The target is an ArsR family transcriptional regulator from Nitrososphaerota, with the sequence: MSMEELKVTIRYGDLEMSFSGPPEAVYRQIIAFIEKTLPAYSLARKIAFNMDLKDLLEAFSEVFAYDAQEGLFLKISLSQLKSVSDQILLLALRKYLEHKLGRIEAPNISPGELEAALPAKKKTIMNNLTKLVQLELLKRLDRGDYTITPLGVKYLVDKFSKKGSAGEVEQG

The starting design is a 65-residue minibinder: HPFPDDRVEELEIEARRRNAQGREVVKRIRFYLTENGLFSPDGRPVSPEEFHRFLLEFFIEILSQ

The binder's first strand pairs with a target strand, its Glu12, Glu14 and Arg16 making backbone hydrogen bonds to target Arg11, Thr9 and Lys7. Both glutamates also form salt bridges with Arg11. Alongside, the binder's helix covers a hydrophobic patch that includes target Leu6, Val8, Tyr27, Ile30 and Ile34. All structures and binding changes described here are computational predictions, not experimental observations.

The first mutant has proline in place of Arg28, which lies near the like charge of target Arg11, and lysine in place of Phe54, a helix residue with no stable target contact. Predicted affinity is about the same. Neither new residue engages the target, and removing the apparent repulsion brings no net benefit in this pair.

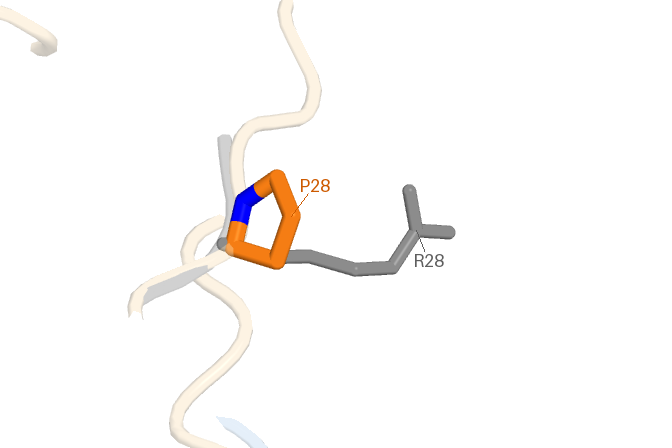
Proline in place of binder Arg28, with the old side chain gray and the new one orange; target residues, blue in close-ups, are too distant to appear here. These views use one predicted model apiece and draw its polar contacts as dashes; the text follows the consensus of the predictions, so the two can differ.

Alanine in place of Glu50 and tyrosine in place of Phe54 alter two helix positions that lack lasting contact with the target. The pair is predicted to be tolerated. Although the binder shifts, neither replacement finds a partner, which probably explains the indifference.

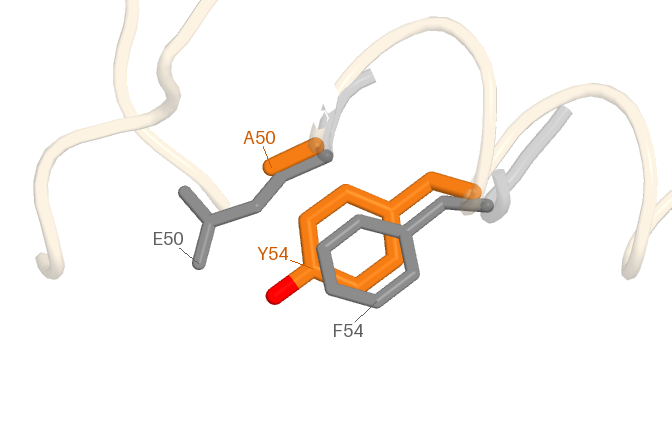
Alanine in place of binder Glu50 and tyrosine in place of Phe54, with no target residue in range.

Alanine in place of Pro41 changes a loop residue outside the interface. Computed binding holds level. The alanine also stays clear of the target, and a new contact between binder Phe51 and target Tyr41 makes no evident difference.

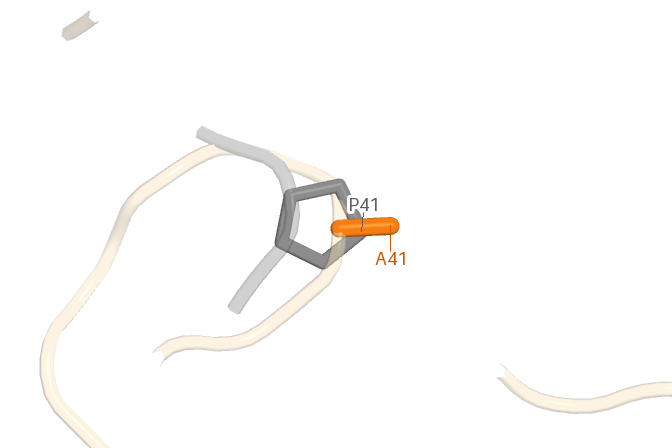
Alanine in place of binder Pro41, with no target residue near enough to draw.

The next mutant carries asparagine in place of Glu35, a loop residue that grazes target Ala44. Predicted affinity hardly moves. The asparagine hydrogen-bonds to target Lys46, but such a bond may do little more than replace bonds to water.

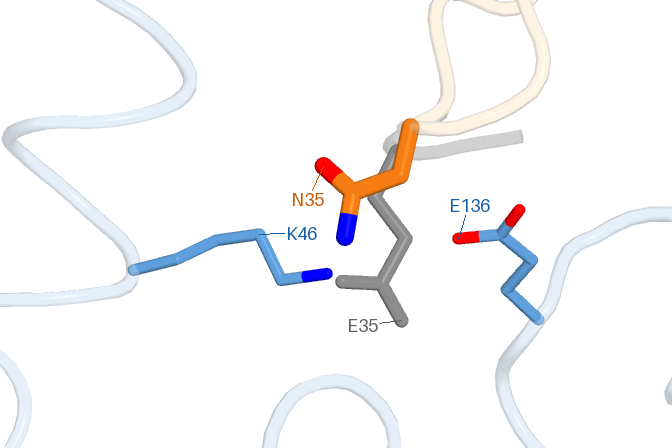
Asparagine in place of binder Glu35, with target Lys46 and Glu136.

Tyrosine in place of Arg30, on the second strand, comes with arginine in place of Glu50, on the helix. Neither original residue holds a target contact. The swaps are predicted to be tolerated, presumably because both replacements likewise remain unengaged.

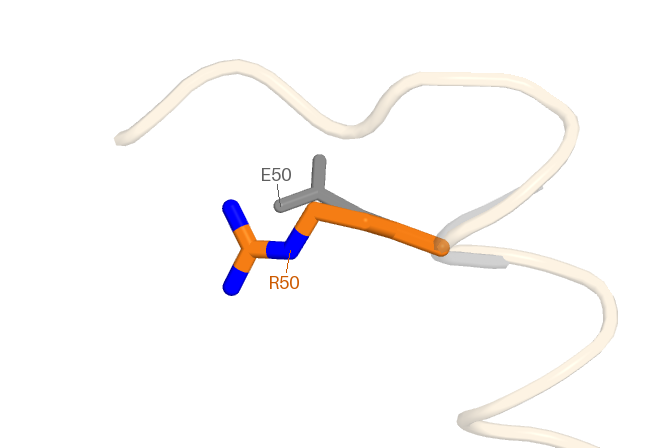
Arginine in place of binder Glu50, with no target residue in view.

Tyrosine in place of Leu55 enlarges a helix residue that rests against target Tyr27 and Ile31. Computed binding goes down. The tyrosine keeps both neighbours and reaches target Ile30 as the binder shifts. A bulky ring with a polar hydroxyl may fit this hydrophobic surface less well than leucine, despite touching more of it.

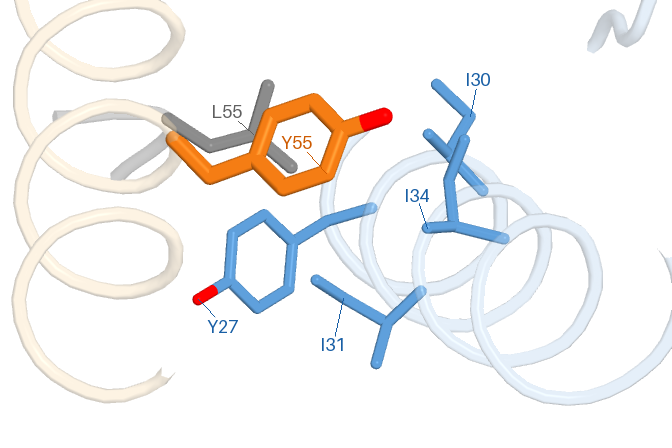
Tyrosine in place of binder Leu55, with target Tyr27, Ile30, Ile31 and Ile34.

Asparagine in place of both Ile29 and Arg30 changes a stretch of the second strand with no persistent target contact. Predicted affinity is essentially unchanged. The asparagines add no contacts themselves, but in the shifted complex the backbones of binder Leu38 and Val46 bond to target Tyr41, while binder His52 leaves target Ile31 and Glu35. The gains and losses may cancel.

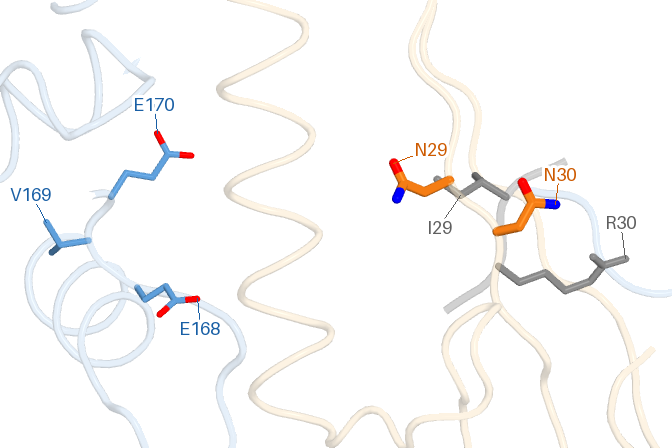
Asparagines in place of binder Ile29 and Arg30, with target Glu168, Val169 and Glu170.

Lysine in place of Leu33, again made in the starting design, alters a second-strand residue lying against target Tyr12. The swap is predicted to be advantageous, and this mutant becomes the working design. The lysine touches target Tyr12 and Leu38, plausibly through its long hydrocarbon stem. The binder also resettles: its Glu10 pairs with the backbone of target Gly13, its Ile13 meets target Ile10, and the backbone of its own Leu38 bonds to target Tyr41. The benefit may owe more to this arrangement, with its longer strand pairing, than to the charge.

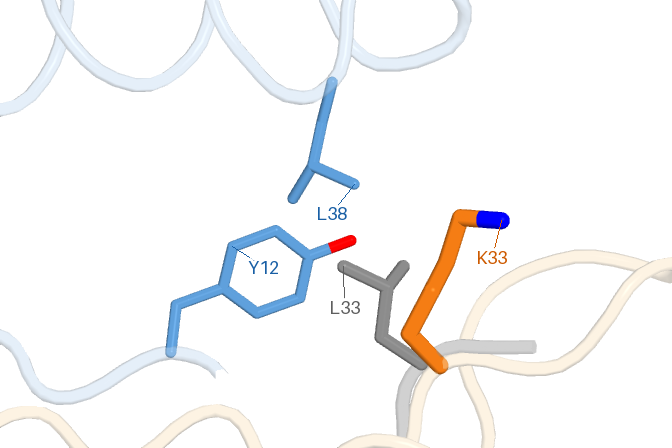
Lysine in place of binder Leu33, with target Tyr12 and Leu38.

On this background, phenylalanine in place of Ile13 is combined with glutamine in place of His52. The isoleucine, on the first strand, touches target Ile10, while the helix histidine now lies against target Leu43 and bonds to the backbone of target Tyr41. Predicted affinity is higher, and both swaps join Lys33 in the working design. Glutamine reproduces the histidine's contacts, whereas phenylalanine spans target Val8, Ile10 and Ile30. Better filling of the hydrophobic space between the target's strand and helix is a likely reason, though this mutant cannot separate the two swaps.

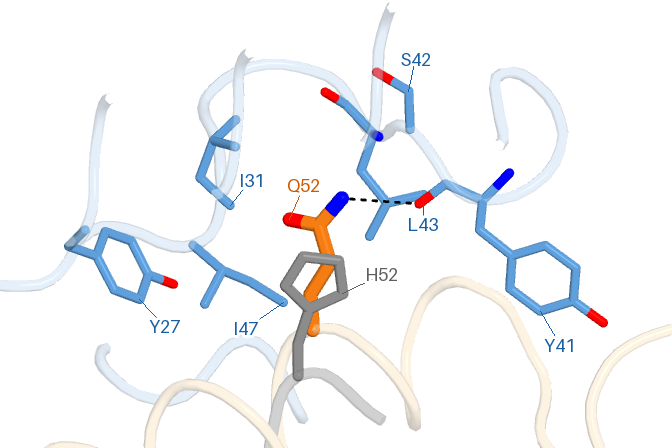
Glutamine in place of binder His52, with target residues including Tyr41, Ser42 and Leu43.

Aspartate in place of Glu10 shortens the residue whose backbone pairs with target Gly13. The swap is predicted to be tolerated. The hydrogen bond survives, as suits a contact that does not use the side chain. A salt bridge between binder Arg17 and target Glu4 disappears at no apparent cost.

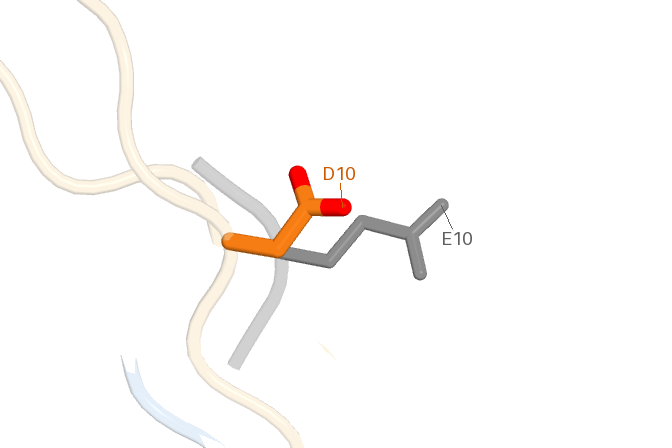
Aspartate in place of binder Glu10, with no target residue close enough to show.

Leucine in place of Glu57 removes a charge from a helix position beside target Tyr66. Predicted affinity is lower. The leucine touches target Tyr66, Asp67 and Ala68, and the helix gains other packing, so the contacts do not readily explain the result. One possibility is that this partly polar surface suits a polar side chain better.

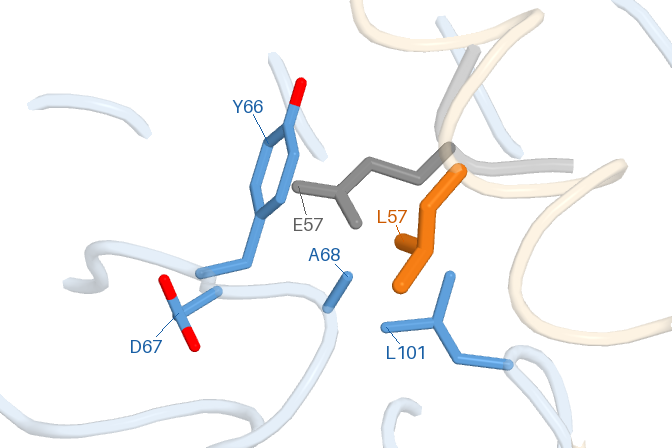
Leucine in place of binder Glu57, with target Tyr66, Asp67, Ala68 and Leu101.

Aspartate in place of the binder's Leu38 changes a loop residue that both leans on target Tyr41 and bonds to it through the backbone. Computed binding goes down sharply. The aspartate keeps no hold on the target, and the displaced binder loses the packing of its Lys33 and the pairing of its Glu10 with target Gly13. The leucine probably anchors the loop on the aromatic ring, which a short, charged side chain is poorly suited to do.

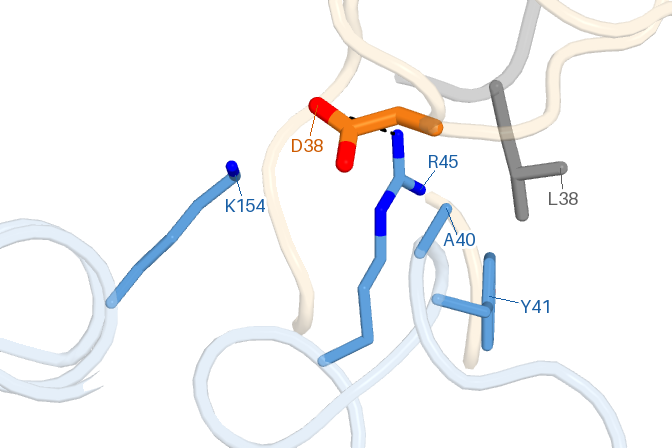
Aspartate in place of binder Leu38, with target Ala40, Tyr41, Arg45 and Lys154.

Glutamate in place of Gly43, a loop residue without a target partner, accompanies histidine in place of Gln52, which contacts target Leu43 and the backbone of Tyr41. Predicted affinity stays much the same. The glutamate remains free, and the restored histidine keeps the glutamine's contacts while adding a bond to the backbone of target Leu43. Position 52 seems to accept either residue, which points to binder Phe13 as the likelier source of the earlier gain, unless the glutamate masks a loss.

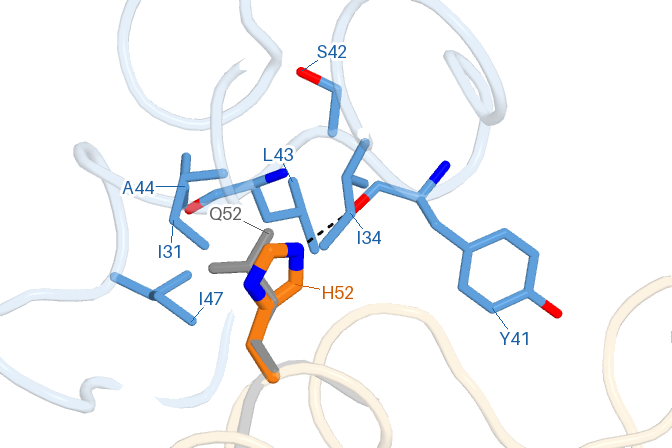
Histidine in place of binder Gln52, with target residues including Tyr41, Ser42, Leu43 and Ala44.

Glutamate in place of Ala15 lengthens a first-strand residue that only brushes target Leu6, Lys7 and Val8. The swap is predicted to be severely damaging. The glutamate lies against target Leu6 and the binder moves, separating its Phe13 from target Ile30 and its Val46 from target Tyr41. A larger, charged group is probably hard to accommodate beside these hydrophobic residues.

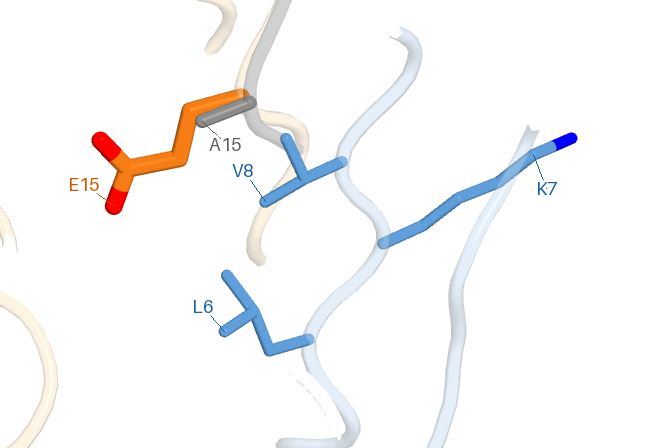
Glutamate in place of binder Ala15, with target Leu6, Lys7 and Val8.

Phenylalanine in place of Glu9 and glutamate in place of Arg17 alter opposite ends of the first strand. Glu9 touches and hydrogen-bonds to target Tyr12, while Arg17 lies on target Leu6 and forms a salt bridge with target Glu4. Predicted affinity is far lower. The phenylalanine meets target Tyr12 and Gly13 without the hydrogen bond, and the glutamate scarcely reaches target Glu5 and Leu6. Other mutants lose either polar contact harmlessly, so lost packing or repulsion from target Glu4 and Glu5 may matter more, but neither swap can be blamed alone.

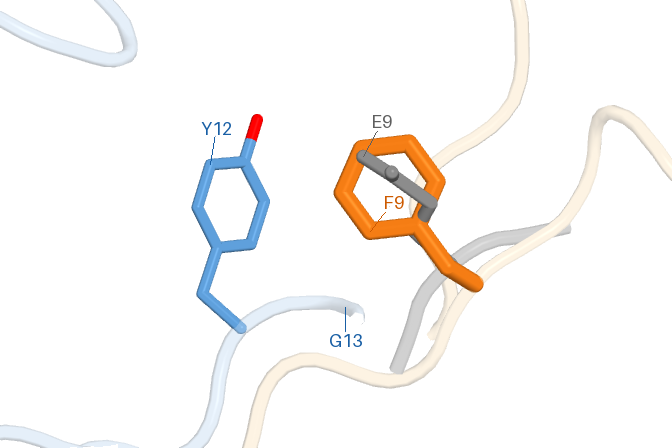
Phenylalanine in place of binder Glu9, with target Tyr12 and Gly13.

Another mutant has valine in place of both Lys33 and Phe59. The lysine touches target Tyr12 and Leu38, and the helix phenylalanine sits among target Leu6, Val8, Val26, Tyr27, Ile30 and Phe49. The pair is predicted to be tolerated. Binder Val33 retains only Tyr12, and Val59 just skims Leu6 and Tyr27. Binder Phe13 now reaches target Ile34 and may partly compensate, but the contacts do not explain why so much packing can be spared.

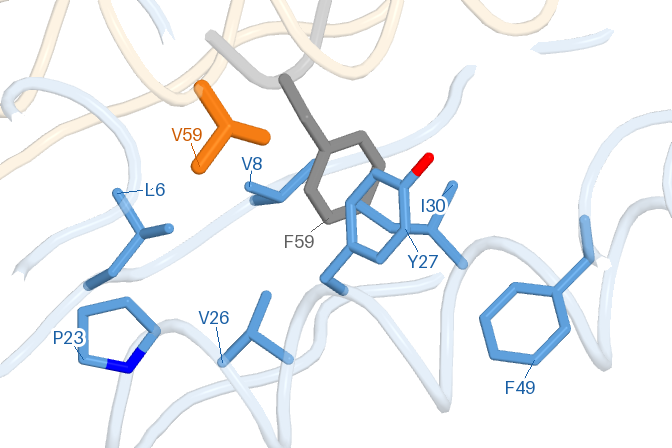
Valine in place of binder Phe59, with target Leu6, Val8, Pro23, Val26, Tyr27, Ile30 and Phe49.

The best design overall carries phenylalanine in place of Ile13, lysine in place of Leu33 and glutamine in place of His52. Its predicted affinity is far higher than that of the starting design, and its interface is modelled with confidence. Its sequence is: HPFPDDRVEELEFEARRRNAQGREVVKRIRFYKTENGLFSPDGRPVSPEEFQRFLLEFFIEILSQ

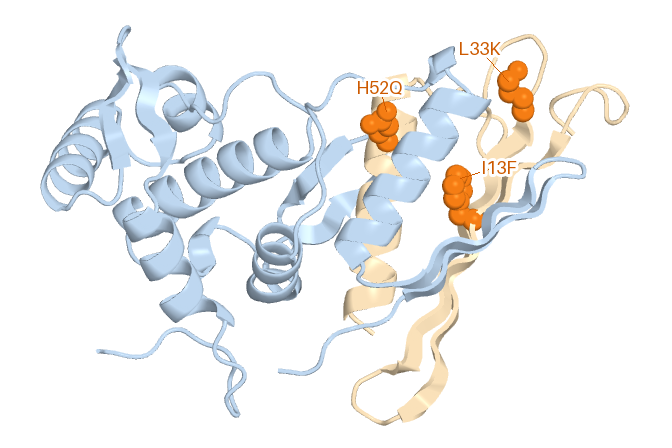
The final complex, with the target pale blue, the binder pale orange and the changed side chains Phe13, Lys33 and Gln52 as orange spheres.

The predictions favor a binder whose first strand pairs with the target from Lys7 to Gly13. On that strand they appear to prefer a large hydrophobic residue at position 13, reaching target Val8, Ile10 and Ile30, and a small uncharged one at 15. Binder Glu12 and Glu14 complement target Arg11, although neither is varied, and binder Glu9 and Arg17 are best retained. Lysine is preferred to leucine at binder position 33, with valine tolerated in one combination, and a hydrophobic residue at 38 appears to secure the loop on target Tyr41.

Along the binder's helix, the predictions favor leucine over tyrosine at 55 and glutamate over leucine at 57, and accept glutamine or histidine at 52. Its Phe59 is extensively packed but may be dispensable, and swaps away from the interface change little. The chief things to avoid are acidic residues at binder positions 15 and 38, and phenylalanine at 9 combined with glutamate at 17.